Designing a nanobody against aspartate 1-decarboxylase

The target is bacterial aspartate 1-decarboxylase, the enzyme that converts aspartate to beta-alanine.

Target sequence: MQITVMKGKIHRATVTDADLNYEGSLTVDMDLVDAAGMRVYEKVSVVNVNNGARFETYIIEGKRGSGEICLNGAAARLGMKGDKIIIITYAQVEEQELASDYTPKVVHVDEKNRKR

Starting nanobody sequence: QVQLQESGGGLVQAGGSLRLSCAASGRTLSNYLMGWFRQAPGKEREFVATISSSGGSTYYTDSVKGRFTISRDNAKNTVYLQMNSLKPDDTAVYYCAAQILDLLYATRGSYYDYWGQGTQVTVSS

This is the structural model for those sequences.
Amino acid sequence: MQITVMKGKIHRATVTDADLNYEGSLTVDMDLVDAAGMRVYEKVSVVNVNNGARFETYIIEGKRGSGEICLNGAAARLGMKGDKIIIITYAQVEEQELASDYTPKVVHVDEKNRKR
Amino acid sequence: QVQLQESGGGLVQAGGSLRLSCAASGRTLSNYLMGWFRQAPGKEREFVATISSSGGSTYYTDSVKGRFTISRDNAKNTVYLQMNSLKPDDTAVYYCAAQILDLLYATRGSYYDYWGQGTQVTVSS
Repeated sequence: MQITVMKGKIHRATVTDADLNYEGSLTVDMDLVDAAGMRVYEKVSVVNVNNGARFETYIIEGKRGSGEICLNGAAARLGMKGDKIIIITYAQVEEQELASDYTPKVVHVDEKNRKR
Repeated sequence: QVQLQESGGGLVQAGGSLRLSCAASGRTLSNYLMGWFRQAPGKEREFVATISSSGGSTYYTDSVKGRFTISRDNAKNTVYLQMNSLKPDDTAVYYCAAQILDLLYATRGSYYDYWGQGTQVTVSS
């Protein structure tokens, strides 16, 4: 049976900028992208902890080590600098292929968006 | 991106042993389930073994159980395949591969995101 599982998560990252006039996307520091097992152009679900907004977009490359998290295009209407967001990826898998010790790739960050 | 490079292949007589290594550069392997595959001439690439990203779980194809051992050293960013009691049927190019989803029992190559270039293992009778 195919099921959808959480693949990766960047938990409570701080939005560093919002750019309404850029093409729709989410800029994410590549250190965080790598740590969460994500890729440039991968679809992400985003939850804004401050205002409750939920939306989907895709990752574009942010400067490695910068802590950059930028809401681009229409996403800029769904949050602002300083908001905490959760960035989530999902995968469809065959349930019998999961090991008993399956663990999604969860990244926790500090106030500067550095992984802990 | 993860770049994977296998080493340790060569010519060995039946009953012998080899240890394959797979070193990664670019990123750490600690997030990845690692697998070994092999491809004999004229055959499709086949699954050999997997090890979970934590190293806590392993899975083997039936023909190698008890003879091959997959292991990993995340501090050295390396995965190993210890091959004992080698048989001529083990002759193949061996590939290491990395899978982000950590699907231990997924045996199809399409589940794997990154692949090495392969190392030749030849077992003479």

The site on the target includes a helix and loop running from Gln96 to Thr103, a second stretch from Asp34 to Arg39, and the strand residues Lys7, Ala91, Val93 and Lys105. Numbering is sequential along each chain and follows no antibody scheme. All structures and outcomes here come from computational prediction, not from measurement. Each trial changes the best design so far and is compared with it.

Trial 1. Binder Tyr111, in CDR3, lies against target Glu97 and hydrogen-bonds to it. What does p.Tyr111Phe do?

Result: The predicted effect is negative, and the variant has no reliable pose. Phenylalanine keeps the ring but lacks the hydroxyl, which suggests that a polar group is useful near Glu97.

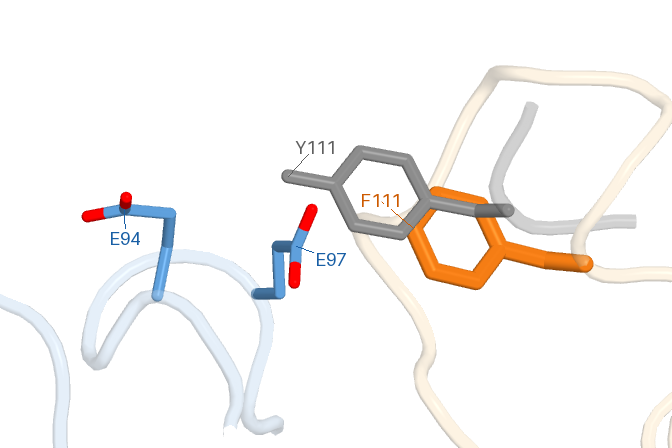
The change p.Tyr111Phe near target Glu94 and Glu97, with the old side chain gray, the new one orange and target residues blue. Dashes in these pictures mark polar contacts in a single prediction; the discussion ignores those that don't recur across predictions.

Trial 2. Binder Gln99, in CDR3, has no consistent contact with the target. How does p.Gln99Ala fare?

Result: It scores below the starting design and cannot be placed with confidence. The contacts do not explain the loss.

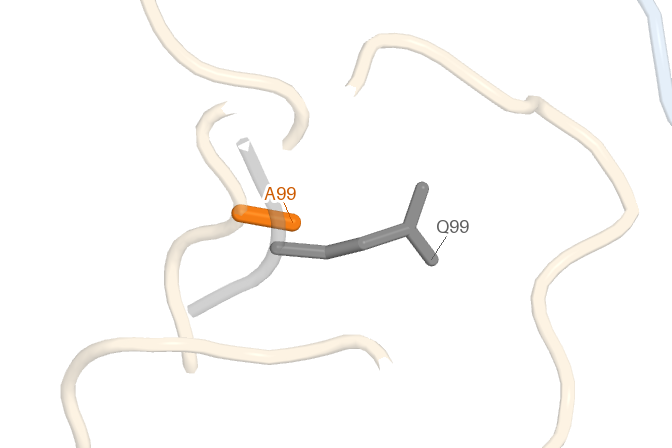
The change p.Gln99Ala, with no target residue close enough to draw.

Trial 3. Binder Ala106, in CDR3, rests against target Glu97. What follows from p.Ala106Val?

Result: The variant comes out behind in the prediction. Its pose is uncertain, but a branched side chain may need more room than this spot offers.

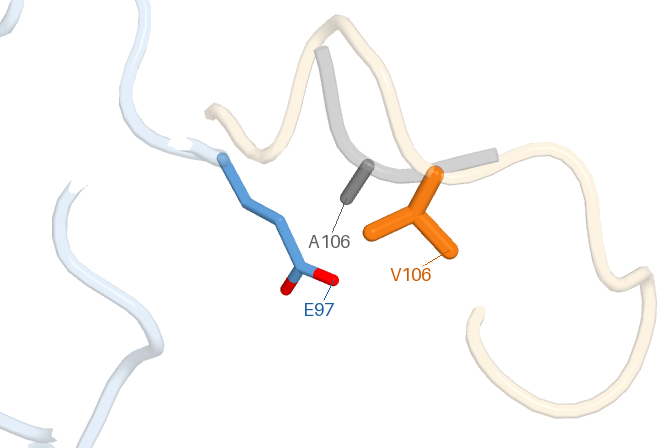
The change p.Ala106Val beside target Glu97.

Trial 4. Binder Ser53, in CDR2, hydrogen-bonds to target Lys105, while binder Leu103, in CDR3, nestles against target Val93, Glu97 and Leu98. What is the effect of p.Ser53Asp + p.Leu103Arg?

Result: The pair is predicted to destabilize the complex, and no dependable pose emerges. Arginine may suit the largely nonpolar patch poorly, but neither change is tested alone.

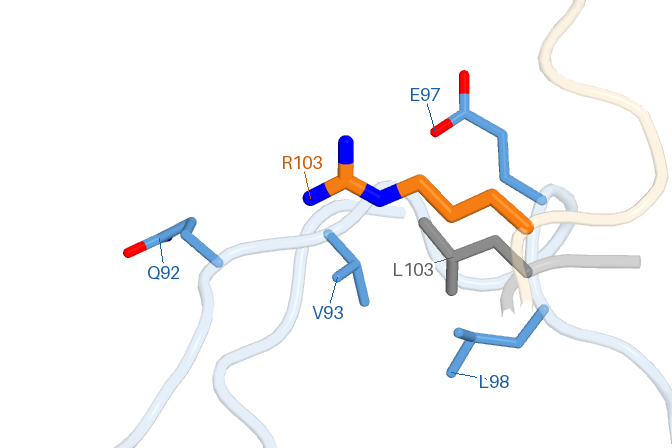
The change p.Leu103Arg among target Gln92, Val93, Glu97 and Leu98.

Trial 5. Binder Ser57, in CDR2, hydrogen-bonds to target Asp101. What happens with p.Ser57Thr?

Result: It scores below the starting design, with its placement unresolved. Threonine retains a hydroxyl, so its extra methyl group may be the difficulty.

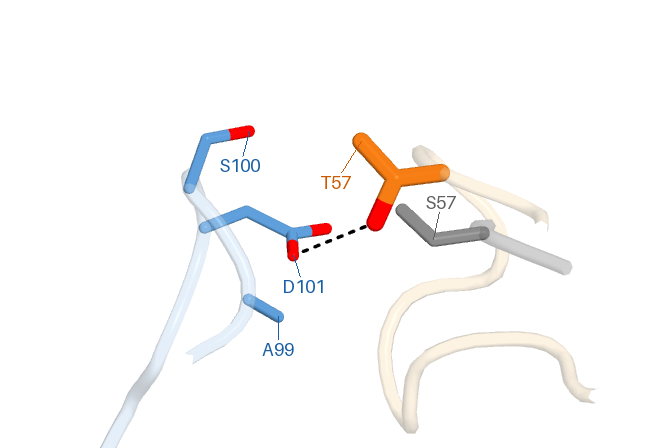
The change p.Ser57Thr near target Ala99, Ser100 and Asp101.

Trial 6. Binder Leu104, in CDR3, touches target Ala99 and shares a backbone-to-backbone hydrogen bond with target Glu97. How does p.Leu104Val compare?

Result: The predicted effect is negative. No trustworthy contacts can be read, though branching close to the main chain could disturb the backbone pairing.

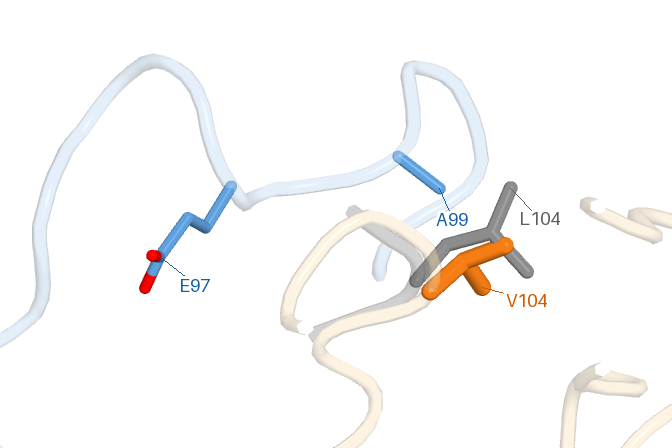
The change p.Leu104Val beside target Glu97 and Ala99.

Trial 7. Binder Arg27, in CDR1, leans on target Asp34 and forms a salt bridge with it, while binder Leu104 meets target Glu97 and Ala99. What does p.Arg27Ala + p.Leu104Phe do?

Result: This design comes out behind in the prediction and has no settled pose. Alanine cannot form the salt bridge and phenylalanine adds bulk, so either or both could be responsible.

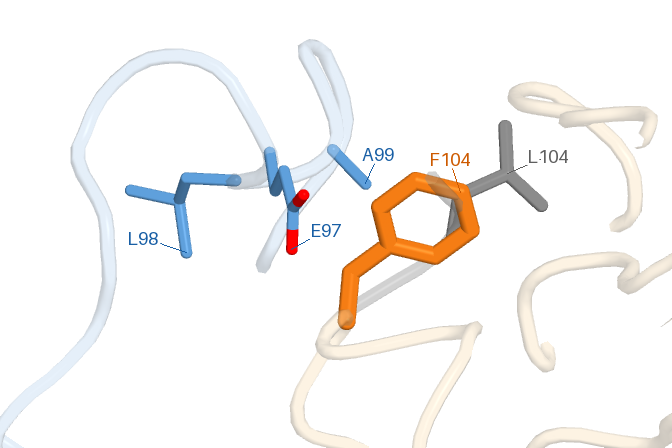
The change p.Leu104Phe near target Glu97, Leu98 and Ala99.

Trial 8. Binder Leu103 sits against target Val93, Glu97 and Leu98. What comes of p.Leu103Phe?

Result: The change is predicted to destabilize the complex, leaving the binding geometry unclear. Both residues are hydrophobic, so shape probably matters here.

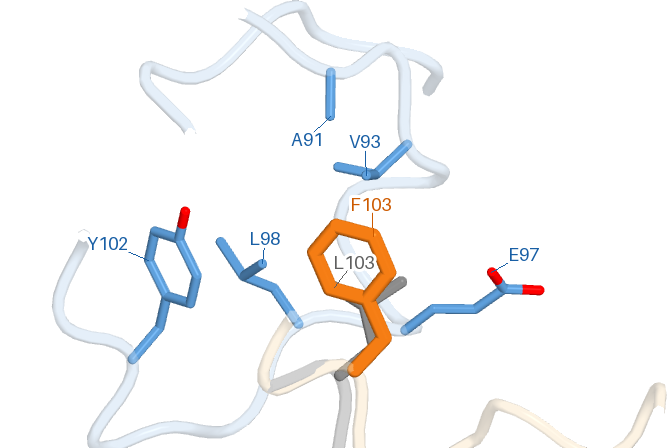
The change p.Leu103Phe among target Ala91, Val93, Glu97, Leu98 and Tyr102.

Trial 9. Binder Ser53 makes a hydrogen bond with target Lys105. How does p.Ser53Pro fare?

Result: The variant scores below the starting design and is not reliably positioned. Proline removes the hydroxyl and restricts the backbone, either of which could unsettle CDR2.

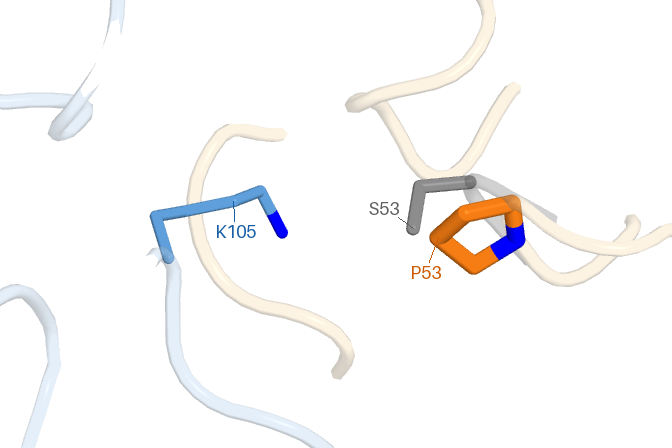
The change p.Ser53Pro beside target Lys105.

Trial 10. Binder Ser57 is a hydrogen-bond partner of target Asp101. What is the effect of p.Ser57Tyr?

Result: The predicted effect is negative, and the pose is doubtful. With threonine also behind, this position seems to prefer a small side chain.

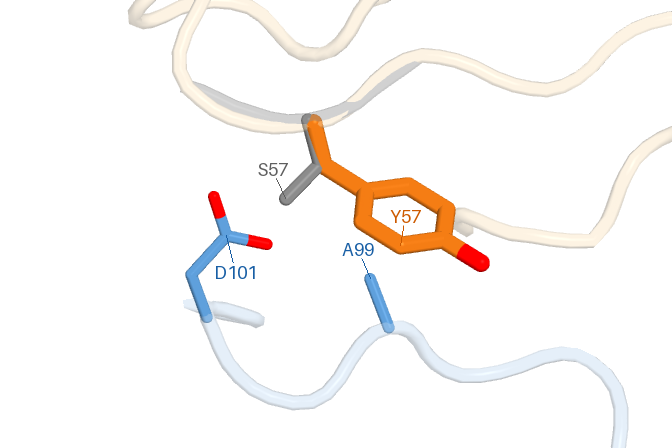
The change p.Ser57Tyr, laid onto the earlier design's pose, near target Ala99 and Asp101.

Trial 11. In CDR3, binder Asp102 touches target Tyr102 and forms a salt bridge with target Lys105. Binder Tyr105 covers target Glu97, Leu98 and Ala99 and pairs backbones with Glu97. What follows from p.Asp102Ala + p.Tyr105Leu?

Result: The pair comes out behind in the prediction, without a credible pose. Losing the charge, the broad ring or both may account for it.

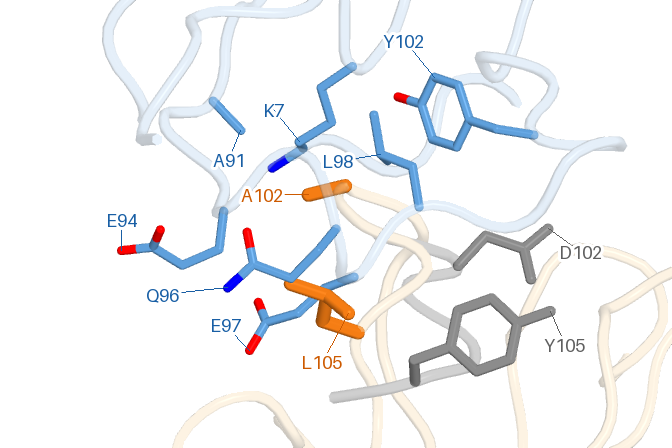
The changes p.Asp102Ala + p.Tyr105Leu, laid onto the earlier design's pose, with target residues including Lys7, Glu97, Leu98 and Tyr102.

Trial 12. Binder Asn31, in CDR1, hydrogen-bonds to the backbone of target Asp34 and Ala35, and through its own backbone to target Lys105. Binder Tyr114, in CDR3, only grazes target Arg39. What does p.Asn31Ile + p.Tyr114Trp do?

Result: The pair scores above the starting design, and both changes are carried forward. Ile31 keeps just the backbone bond to Lys105, Trp114 has no lasting target contact, and binder Tyr111 no longer lies against target Glu97. These contacts do not explain the gain, and neither change can be credited separately.

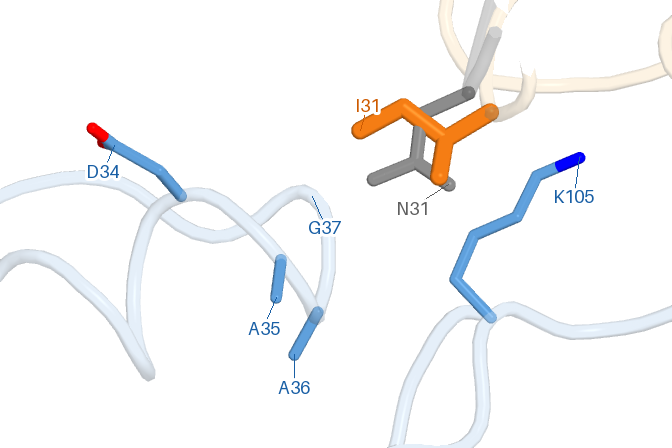
The change p.Asn31Ile near target Asp34, Ala35, Ala36, Gly37 and Lys105.

Trial 13. In the best design so far, binder Tyr111 merely brushes target Glu97. How does p.Tyr111Lys compare?

Result: It is predicted to stabilize the complex and is kept. Lys111 forms a salt bridge with Glu97, and the backbone of binder Ile100 gains a hydrogen bond to target Lys105. Charge pairing is a likely reason. Phenylalanine, tried in the starting design, offered this acidic residue no polar partner.

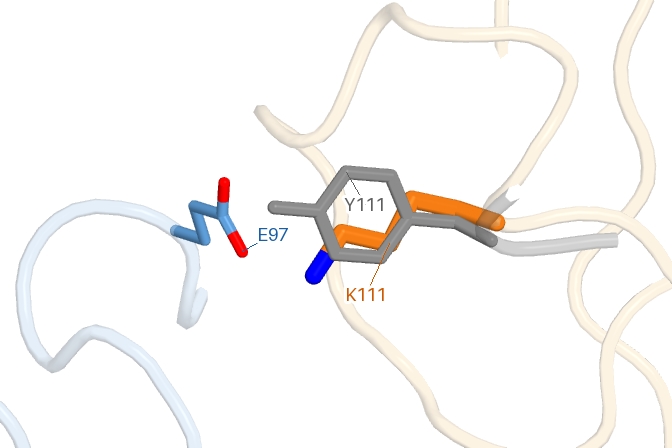
The change p.Tyr111Lys beside target Glu97.

Trial 14. Binder Ile100, in CDR3, rests on target Gly37 and Lys105, with a backbone hydrogen bond to the latter. What happens with p.Ile100Arg?

Result: The predicted effect is strongly negative, so isoleucine stays. Arg100 puts a positive charge close to target Lys7 and Arg39, and repulsion is the probable cause.

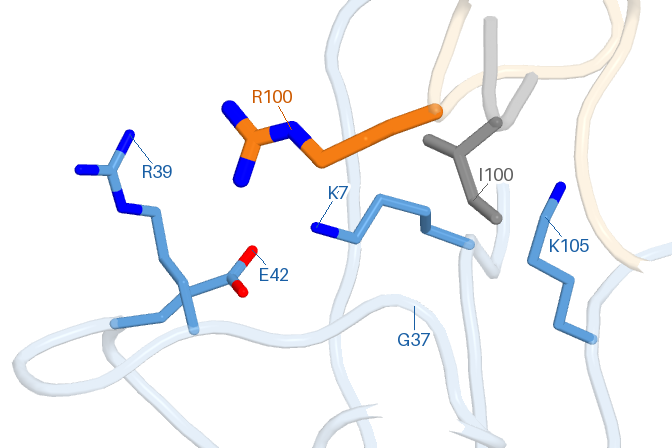
The change p.Ile100Arg among target Lys7, Gly37, Arg39, Glu42 and Lys105.

Trial 15. Binder Arg27 now touches target Asp34 and hydrogen-bonds to its backbone. What comes of p.Arg27Gln?

Result: The variant comes out ahead in the prediction and becomes the best design so far. Gln27 still touches Asp34. Binder Ser52 and Ser54 recover the hydrogen bonds to target Asp101 seen in the starting design, and the backbone of binder Gly56 joins them. The binder loses the Lys111 salt bridge and the Ile100 backbone bond. The benefit may therefore be indirect, arising from better seating of CDR2.

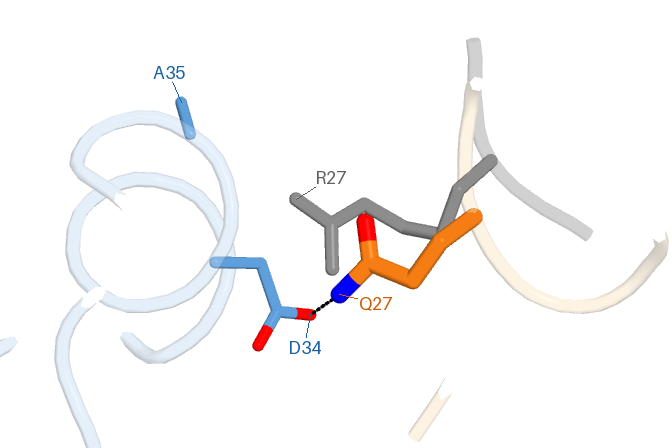
The change p.Arg27Gln beside target Asp34 and Ala35.

Trial 16. Binder Leu103 still lies against target Val93, Glu97 and Leu98. What does p.Leu103Val do?

Result: It scores far below the best design so far. Val103 reaches only Glu97. Hydrogen bonds are lost from binder Ser57, Asp102 and Tyr105 to target Ser100, Thr103 and Glu97, respectively. Binder Leu104 gains contact with Glu97 and binder Asp113 forms a salt bridge with target Arg39, but these do not compensate. Valine is probably too short for a patch where phenylalanine also seems to fit poorly.

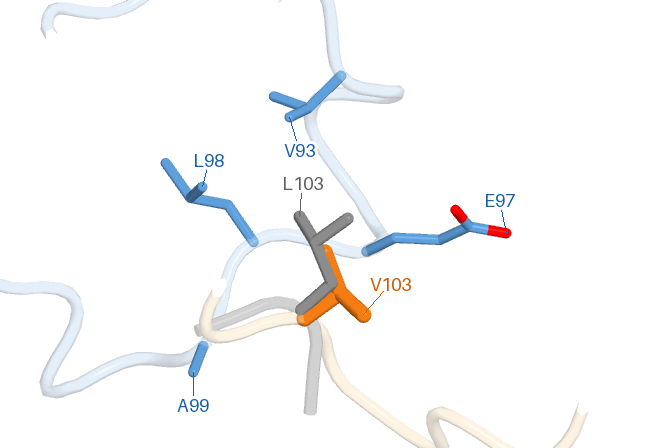
The change p.Leu103Val among target Val93, Glu97, Leu98 and Ala99.

The best design overall carries p.Arg27Gln + p.Asn31Ile + p.Tyr111Lys + p.Tyr114Trp. It comes out far ahead of the starting design in the prediction, with a confidently modelled interface.

Final nanobody sequence: QVQLQESGGGLVQAGGSLRLSCAASGQTLSIYLMGWFRQAPGKEREFVATISSSGGSTYYTDSVKGRFTISRDNAKNTVYLQMNSLKPDDTAVYYCAAQILDLLYATRGSKYDWWGQGTQVTVSS

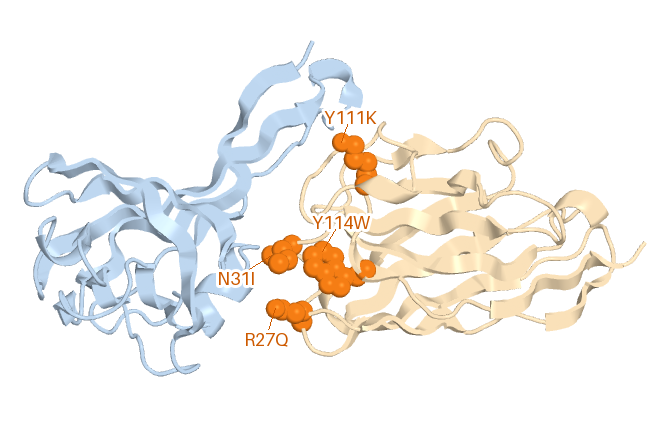
The whole final complex, with the target pale blue, the binder pale orange and side chains that differ from the start as orange spheres.

The predictions favor an interface carried by binder residues 100 to 106 of CDR3. Position 100 suits an uncharged side chain such as isoleucine beside the target's basic residues, and Leu101 lies against target Lys7, Ala91 and Tyr102. Binder Asp102 supplies a negative charge for target Lys105, while leucine at 103 appears to have the shape for target Val93 and Leu98. Binder Leu104 and Tyr105 pair with the backbone of target Glu97, which also meets the binder's small Ala106 and forms a salt bridge with its Arg108.

In CDR2, the predictions favor small polar residues, with serines at 52, 54 and 57 around target Asp101 and at 53 facing target Lys105. Elsewhere on the binder they favor glutamine at 27, Ile31 and Trp114 taken together, and lysine at 111, although its salt bridge does not persist. They argue most strongly against a positive charge at 100 and shortening Leu103 to valine. They also disfavor phenylalanine at 103 or 111, valine at 104 or 106, larger residues at 57, proline at 53 and alanine at 99.